# A nanobody against a plasmid stabilization system protein, one question at a time

The target is a plasmid stabilization system protein from Myxococcaceae, and the binder is a nanobody.

Target sequence: MSPVHLHPDALQEAQTTVEWYEDKREGLGIEFLAELRRSVEAISANPRVAPLWPGAQAKAAGIHRFHMERFPFVLPYVVVGEQVTLLAIAHERRRPMYWQRRALAASHH

Starting nanobody: QVQLQESGGGLVQPGGSLRLSCAASGSTSIFNVTGWYRQDPGKGRELVALIDIGGDALYAGSVKGRFTISRDNAKNTVYLEMSSLKPEDTAVYYCNAIQNTRRGGAQRFWGQGTQVTVSS

Predicted complex (target, then binder):
């Protein structure tokens, strides 16, 4: 079991997404948050099982990719020692790797 | 009109504990999502924890393991239990809640803030 550390911008993205889904239908944001929490738990239990993010630079940086099932989001994260840092809660239609600089902050902050 | 009222702030020594409360008044409405933010002077607000009506919670890495968000649905109150407090936790803490209004979506409400000061 590896503790999962949410980058501050990832936590903010979670709240923004929950709010967006609640605006669409009461309870949908709750369903999103429940699956997000289960995804974080799955990452914590087996942090190196998810595939690496494609591209030579992302693979060299050790960035993993976890796809949510019901919601169109991907969760990039890195493993540094015993700590997992979840970098983003990224909608699949957003610009690829817009969160990339957060991986540098996770390594040195 | 729903109003959020924070309480429980104060001055505490490093390593100490505080319990913040966020209570709704003026309404029987249930909040679907509640969050705690904190703000240093001259900076933007930082989300530190959130919780939904079912009790699912997420935390910023800077507070995970030290802070616990919880809720009491019977009292329509959300708590932030803070332990192992550090000087960098010094901030004004605001609660924020989302309530679905049936009029066309969710509305966000903010409390007035409560000061937490961690100083030796």
């Amino acid at each position: 079991m590896s503790p999962v550390h949410l980058h501050p911008d990832a936590l903010q993205e979670a709240q923004t997404t929950v709010e967006w889904y609640e605006d669409k239908r009461e309870g949908l944001g709750i369903e999103f948050l429940a699956e997000l929490r289960r995804s974080v738990e799955a990452i914590s239990a087996n942090p190196r099982v998810a595939p690496l993010w494609p591209g030579a630079q992302a693979k060299a940086a050790g960035i993993h990719r976890f796809h949510m099932e019901r919601f169109p989001f991907v969760l990039p994260y890195v493993v540094v020692g015993e700590q997992v840092t979840l970098l983003a809660i990224a909608h699949e239609r957003r610009r690829p790797m817009y969160w990339q600089r957060r991986a540098l902050a996770a390594s040195h902050h | 009109q729903v109003q959020l009222q924070e309480s429980g702030g104060g001055l505490v020594q490093p390593g100490g504990s505080l319990r913040l409360s966020c209570a709704a008044s003026g309404s029987t409405s249930i909040f679907n999502v509640t969050g705690w933010y904190r703000q240093d002077p001259g900076k933007g607000r930082e989300l530190v924890a959130l919780i939904d009506i079912g009790g699912d919670a997420l935390y910023a890495g800077s507070v995970k393991g030290r802070f616990t968000i919880s809720r009491d649905n019977a009292k329509n109150t959300v708590y932030l239990e803070m332990s192992s407090l550090k000087p960098e936790d010094t901030a004004v803490y605001y609660c924020n809640a989302i309530q679905n209004t049936r009029r066309g979506g969710a509305q966000r409400f903010w409390g007035q803030g409560t000061q937490v000061t961690v100083s030796s």

All the structures and effects below come from a prediction model that scores the interface, and no experiment has confirmed them. Residues are numbered sequentially along each chain as shown.

## CDR2, CDR3 and CDR1 against the target's helices

What happens when L58E/A106L/R108K changes three contact residues of the starting template at once? In CDR2, the binder's Leu58 sits among the target's Leu6, Leu11, Leu33 and Leu36. In CDR3, Ala106 lies against Glu22 and its backbone hydrogen-bonds to Asp23, while Arg108 forms a salt bridge with Glu19.

The trio is predicted to destabilize the complex severely, so the starting design stays as the template. None of the three new side chains gets a reliable placement. A likely contributor is Glu58, which brings a negative charge into a cluster of leucines, but the round cannot separate it from its two partners.

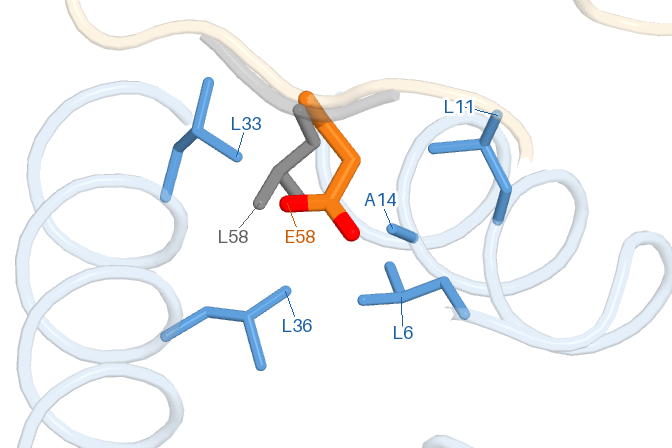
L58E laid onto the earlier design's pose, near target residues Leu6, Leu11, Ala14, Leu33 and Leu36, with the old side chain gray, the new one orange and the target blue. Each close-up shows one of several predicted models, with close polar atoms joined by dashes; the text follows the consensus of the predictions, so the two can differ.

Would a greasy side chain serve better than an acid at CDR2 position 52? The mutation is D52I, and the binder's Asp52 rests against Ile30 and Leu33 of the target.

Predicted affinity falls, and Asp52 is kept. The model gives no trustworthy contacts for Ile52. On chemistry alone, isoleucine should suit two hydrophobic neighbors, so the result has no clear explanation here.

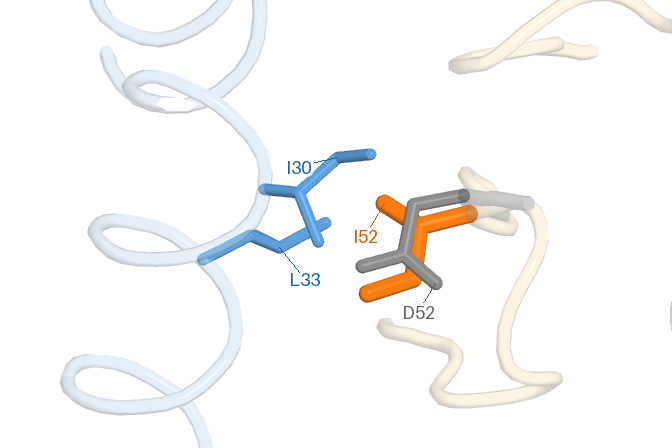
D52I in CDR2, with target residues Ile30 and Leu33.

Can CDR1 use an aromatic ring beside the target's Glu22? N32Y tests this by replacing Asn32, whose side chain hydrogen-bonds to that glutamate.

The variant comes out behind in the prediction, and the template does not change. Where Tyr32 would settle is unclear. Tyrosine is much larger than asparagine, so crowding is one possible reason.

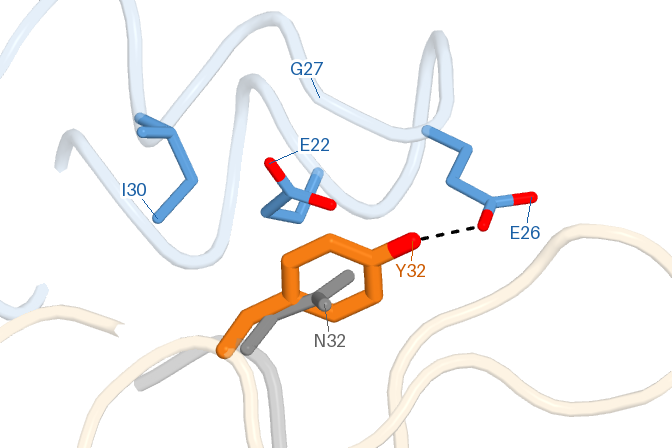
N32Y in CDR1, with target residues Glu22, Glu26, Gly27 and Ile30.

How does the interface respond to L50M/A106R/R108T? The binder's Leu50, in the middle of CDR2, touches Leu11, Gln15 and Leu33. Ala106 still borders Glu22 and bonds to Asp23 through its backbone, and Arg108 still pairs with Glu19.

This combination is predicted to impair binding badly, and it is dropped. No dependable contacts emerge for any of the three replacements. R108T removes a positive charge that faces a glutamate, which may well hurt, though the share of each mutation remains unknown.

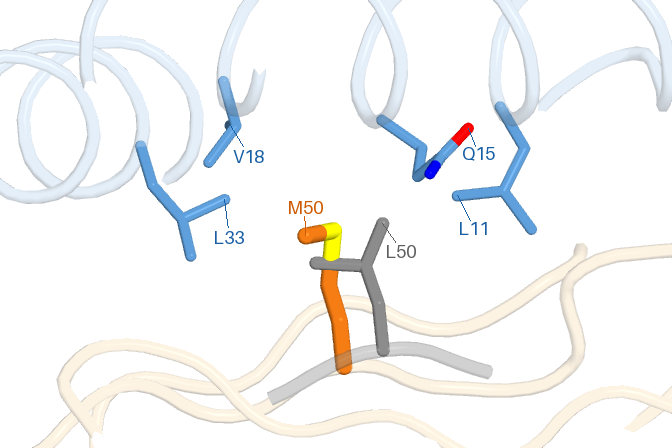
L50M in CDR2, with target residues Leu11, Gln15, Val18 and Leu33.

## CDR1 beside Glu22 and the middle of CDR2

What if position 32 stays an amide but grows slightly longer? N32Q makes that change to Asn32, the CDR1 residue hydrogen-bonded to the target's Glu22.

Here predicted affinity rises, and Gln32 joins the template. The modelled hydrogen bond gives way to side-chain packing against Glu22, while the binder's Leu58 gains contact with Arg37. The extra length of glutamine may help it lie along the glutamate, but such a modest exchange of contacts does not fully account for the gain.

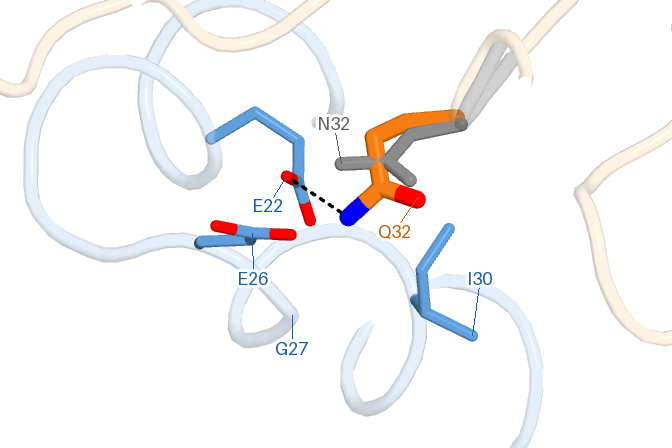
N32Q in CDR1, with target residues Glu22, Glu26, Gly27 and Ile30.

Is there room for a ring at position 50? L50F replaces the leucine that meets Leu11, Gln15 and Leu33 on the target's helices.

The modelled interaction gets much stronger, and Phe50 is carried forward. It keeps all three of those contacts and adds Ala14 and Val18. Nearby, the binder's Val33 now reaches Gln15 and Glu19, and Leu47 reaches Gln12. Some contacts disappear: Leu58 with Arg37, Asn100 with Glu26, and the backbone hydrogen bond from Ala106 to Asp23. The larger, aromatic side chain probably covers more of this mostly hydrophobic patch.

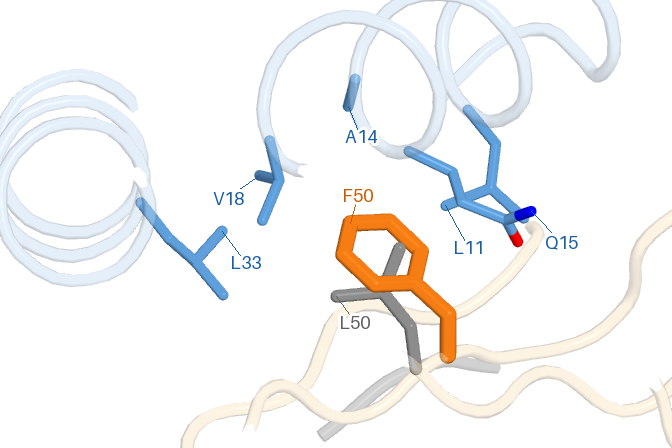
L50F in CDR2, with target residues Leu11, Ala14, Gln15, Val18 and Leu33.

Does D52I behave differently now that its neighbor is Phe50? In the current template, the binder's Asp52 touches only Leu33.

The prediction hardly moves, so the aspartate remains. Ile52 now has a clear placement against Val18, Ile30 and Leu33, while Leu58 loses its contact with Leu36. The new hydrophobic contacts may be offset by that loss.

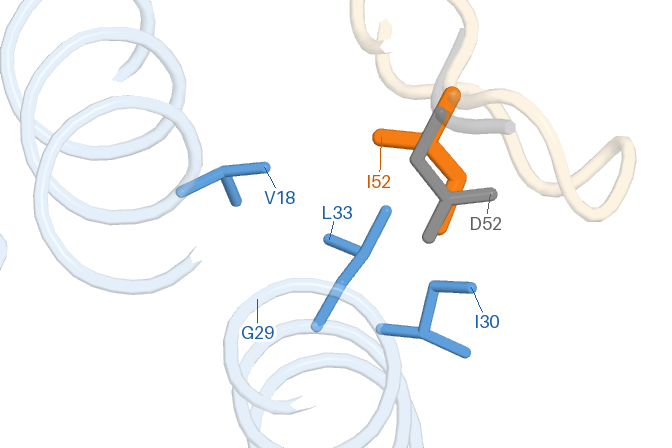
D52I in CDR2, with target residues Val18, Gly29, Ile30 and Leu33.

## The CDR3 loop and the edge of CDR2

Can a CDR3 residue that makes no lasting contact with the target still matter? Q99L swaps one such residue, Gln99, for a hydrophobic one.

Predicted binding is essentially level, and the template keeps Gln99. Leu99 finds no stable partner on the target either. Two contacts with Glu22 vanish elsewhere: the packing of Gln32 and the hydrogen bond from the Asn100 side chain to the glutamate's backbone. Their loss has little apparent cost, perhaps because both are polar contacts that water can partly replace.

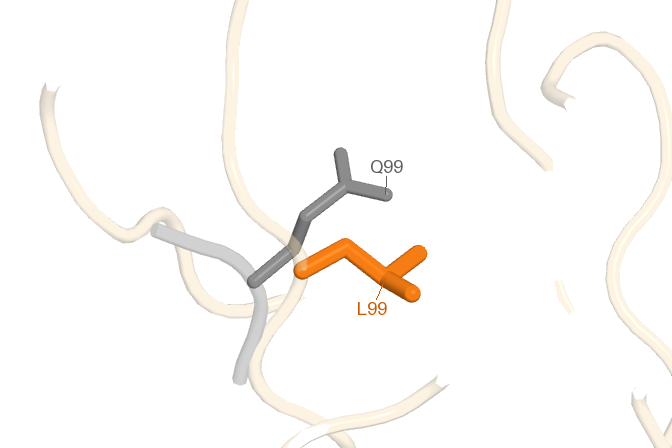
Q99L in CDR3, with no target residue close enough to be drawn.

How much bulk does position 58 tolerate? L58W tries the largest natural side chain in place of a leucine that now contacts Leu33 and Leu36.

The complex is predicted to be about as stable as before, and Leu58 stays. Trp58 meets Leu6, Leu36, Arg37 and Val40. Gln32 and Asn100 both gain hydrogen bonds to Glu22, and Gln32 also touches Ile30. Against this, Val33 loses Glu19, Leu47 loses Gln12 and Phe50 loses Val18. The larger side chain seems to trade contacts rather than add to them.

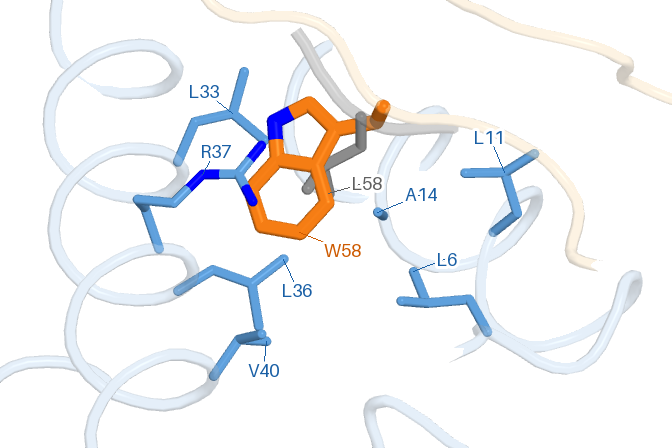
L58W in CDR2, with target residues Leu6, Leu11, Ala14, Leu33, Leu36, Arg37 and Val40.

What do two new charges and one new hydrophobic side chain do in G54I/I98R/G105E? On the binder, Gly54 in CDR2 only grazes Ile30, Ile98 in CDR3 lies against Glu19, and Gly105 uses its backbone to hydrogen-bond with Asp23.

The set falls far behind in the prediction, and the template is unchanged. The new side chains have no convincing positions. Glu105 would place a negative charge near Asp23, a plausible source of repulsion, but the three mutations were never separated.

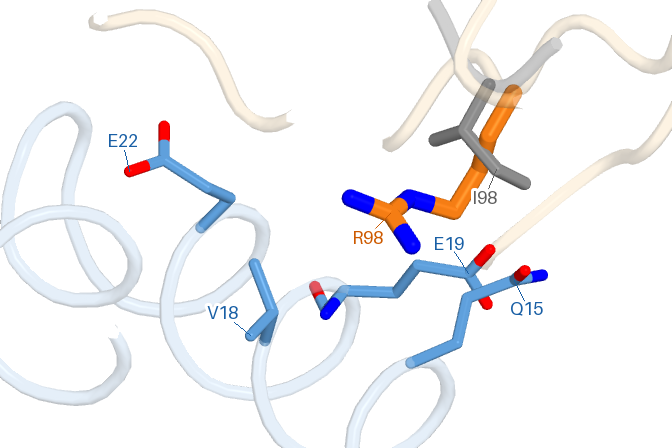
I98R laid onto the earlier design's pose, with target residues Gln15, Val18, Glu19 and Glu22.

Can position 57 carry a longer, polar side chain? A57Q alters a small CDR2 residue whose backbone hydrogen-bonds to the target's Arg37.

This is predicted to destabilize the complex strongly, and Ala57 is retained. The model cannot place Gln57 with confidence. Since the original bond comes from the backbone, the likelier problem is the size of the added side chain, which may disturb the close approach.

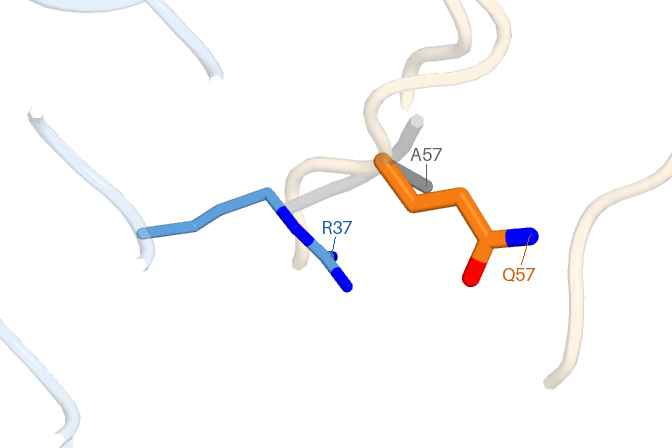
A57Q laid onto the earlier design's pose, with target residue Arg37.

## The center of CDR2 and its surroundings

Would a smaller, more polar ring do the work of Phe50? F50H puts histidine where phenylalanine contacts Leu11, Ala14, Gln15, Val18 and Leu33.

The modelled interaction gets far weaker, and Phe50 holds its place. No secure contacts can be assigned to His50. Its polarity is a probable handicap, because most of the surrounding target side chains are hydrophobic.

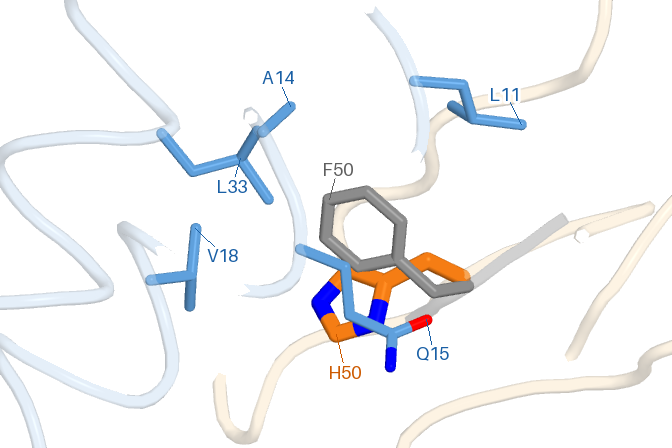
F50H laid onto the earlier design's pose, with target residues Leu11, Ala14, Gln15, Val18 and Leu33.

What about tyrosine at position 50, combined with changes on either side, as in V33A/F50Y/G104R? The binder's Val33 contacts Gln15, Val18 and Glu19, Phe50 covers the patch just described, and Gly104 comes only marginally near Asp23.

Predicted affinity drops sharply, so all three mutations are rejected. Their contacts cannot be read with any certainty. V33A trims a hydrophobic side chain and F50Y adds a polar hydroxyl, and either could hurt, but the round does not say which one matters.

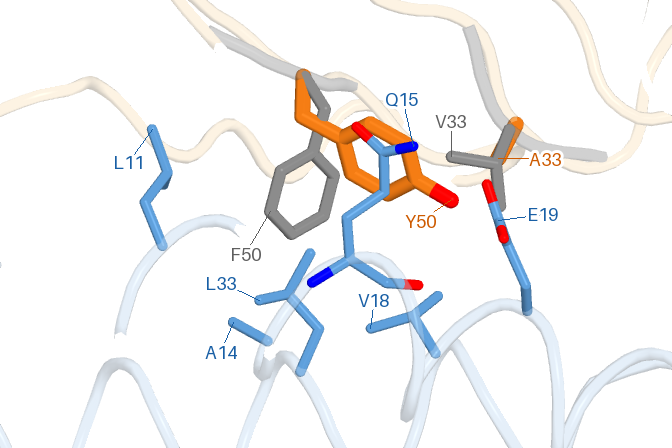
F50Y and V33A laid onto the earlier design's pose, with target residues Leu11, Ala14, Gln15, Val18, Glu19 and Leu33.

Do D52I and Q99L act differently when G54N accompanies them? In D52I/G54N/Q99L, Asp52 starts in contact with Leu33, Gly54 skims Ile30, and Gln99 has no settled target contact.

Together they are predicted to improve binding, and all three enter the template. Ile52 touches both Ile30 and Leu33, Asn54 still only skims Ile30, and Leu99 remains without a partner. The binder's Glu46 gains contact with Pro8. Gln32 and Asn100 lose their contacts with Glu22, and Asp56 loses Leu33. Ile52 suits its hydrophobic neighbors, yet D52I and Q99L were each neutral alone on this same template. The gain may therefore come from Asn54 or from the combination, and G54N has no round of its own to settle it.

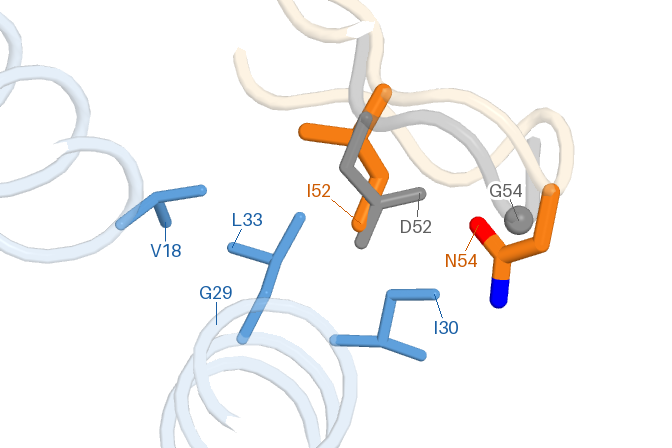
D52I and G54N in CDR2, with target residues Val18, Gly29, Ile30 and Leu33.

## CDR2 from Ile52 to Tyr59

Could an aromatic residue improve on Ile52, which now contacts Ile30 and Leu33? I52Y offers a ring and a hydroxyl.

It is predicted to impair binding severely, and Ile52 stays. Strikingly, Tyr52 shows more contacts, not fewer: Val18, Glu22, Gly29, Ile30 and Leu33, including a hydrogen bond to Glu22. The contact list does not explain the drop, though strain from fitting a bulkier side chain is possible.

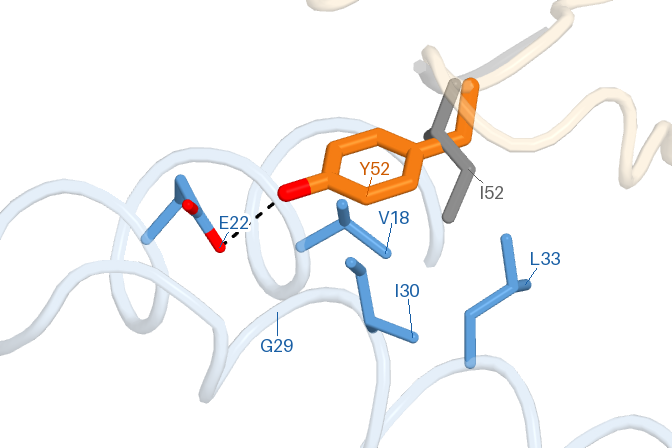
I52Y in CDR2, with target residues Val18, Glu22, Gly29, Ile30 and Leu33.

Does the neighboring position accept a large ring? I53W replaces Ile53, which rests on the target's Ile30.

The two designs come out nearly even in the prediction, and the template keeps Ile53. Trp53 retains Ile30, adds Glu26 and hydrogen-bonds to Glu22. Ile52 also gains Val18, and Asn54 packs more firmly against Ile30, but Phe50 loses Leu33. That last loss, at a hydrophobic contact, may cancel the gains.

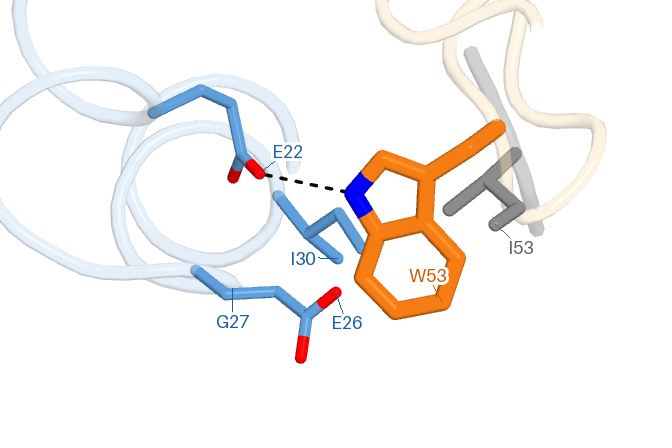
I53W in CDR2, with target residues Glu22, Glu26, Gly27 and Ile30.

Is the ring of Tyr59 needed at all? Y59L removes it from a residue that makes only glancing contact with Leu6 and Leu11.

There is no meaningful predicted change, and Tyr59 remains. Leu59 makes the same light contacts. A residue this peripheral probably has little influence on binding, whether or not it is aromatic.

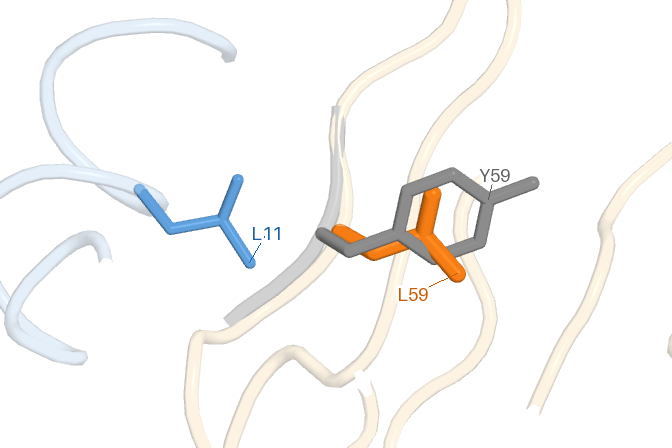
Y59L in CDR2, with target residue Leu11.

Would phenylalanine at position 58 gain from its ring? L58F changes a leucine that touches Leu11 and Leu33 in the current template.

Predicted affinity stays roughly where it was, and Leu58 is kept. Phe58 contacts Leu6, Leu33, Leu36 and Arg37. The binder's Asp56 gains Leu33 and a salt bridge with Arg37, while Phe50 gives up Val18. Both side chains are hydrophobic, which may be what this spot chiefly requires.

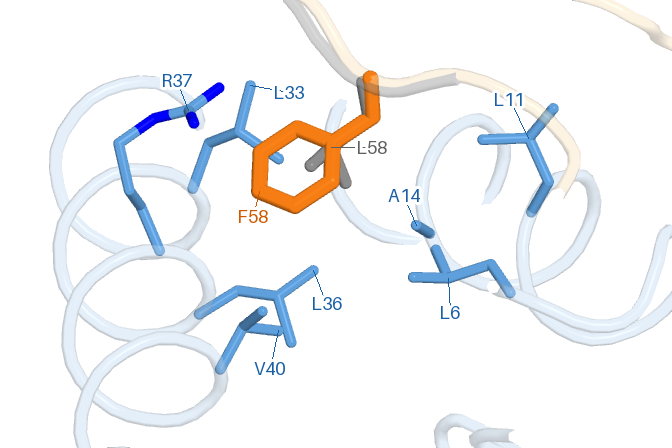
L58F in CDR2, with target residues Leu6, Leu11, Ala14, Leu33, Leu36, Arg37 and Val40.

Can position 57 go smaller still? A57G strips the methyl group from the residue whose backbone bonds to Arg37.

The prediction shows no real difference, and Ala57 stays in the template. Gly57 makes the same backbone hydrogen bond. The methyl group itself seems to contribute little.

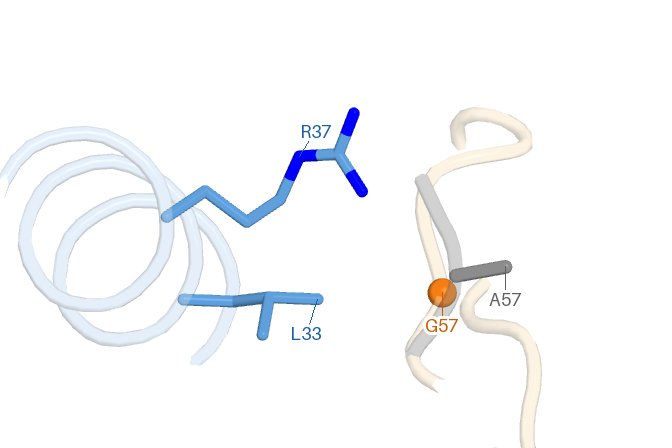
A57G in CDR2, with target residues Leu33 and Arg37.

## The complete interface

Which design finishes ahead? It is the template formed by N32Q, then L50F, then D52I/G54N/Q99L, and it is predicted to bind far better than the starting nanobody.

Final nanobody: QVQLQESGGGLVQPGGSLRLSCAASGSTSIFQVTGWYRQDPGKGRELVAFIIINGDALYAGSVKGRFTISRDNAKNTVYLEMSSLKPEDTAVYYCNAILNTRRGGAQRFWGQGTQVTVSS

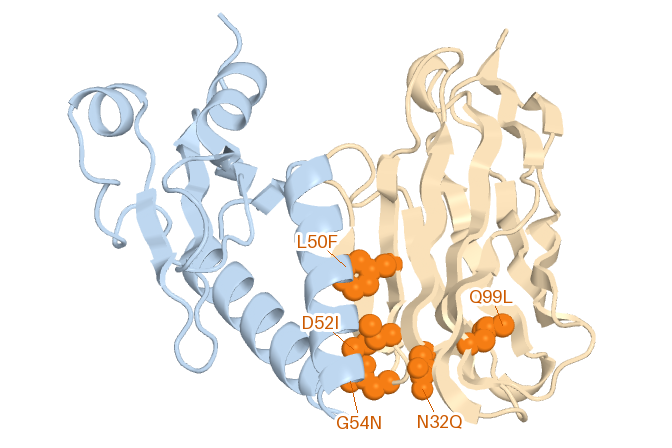
The whole final complex, with the target pale blue, the binder pale orange and the side chains that differ from the start shown as orange spheres.

## What this target wants from a binder

What carries the interface? The predictions favor a hydrophobic CDR2 laid across the target's helices, with Phe50 at its center against Leu11, Ala14, Gln15, Val18 and Leu33. Leucine is weaker there, histidine much weaker, and tyrosine appears only in a failing combination.

What do the neighboring positions need? Position 58 favors a hydrophobic side chain: leucine, phenylalanine and tryptophan score alike, while glutamate appears only in a failing trio. Isoleucine at 52 depends on context, losing beside Leu50 but fitting beside Phe50, and tyrosine there is strongly disfavored. Position 53 accepts isoleucine or tryptophan. Position 57 should stay small, since alanine and glycine are equivalent and glutamine is costly.

Where does polarity belong? It belongs at the rim. Glutamine is favored over asparagine at 32, and tyrosine is not. Arg108 pairs with Glu19, and both rounds that replaced it fail, though always alongside other changes. Asp56 lies near Arg37, and Lys64 hydrogen-bonds to the backbone of Val4; neither was varied.

What should be avoided? The predictions warn against polar groups at the center of CDR2 and bulk at position 57. They also advise caution with charged substitutions in CDR3 near Glu19 and Asp23, where the evidence comes only from combined mutations. Finally, a longer list of contacts is no guarantee of a better design, as Tyr52 shows.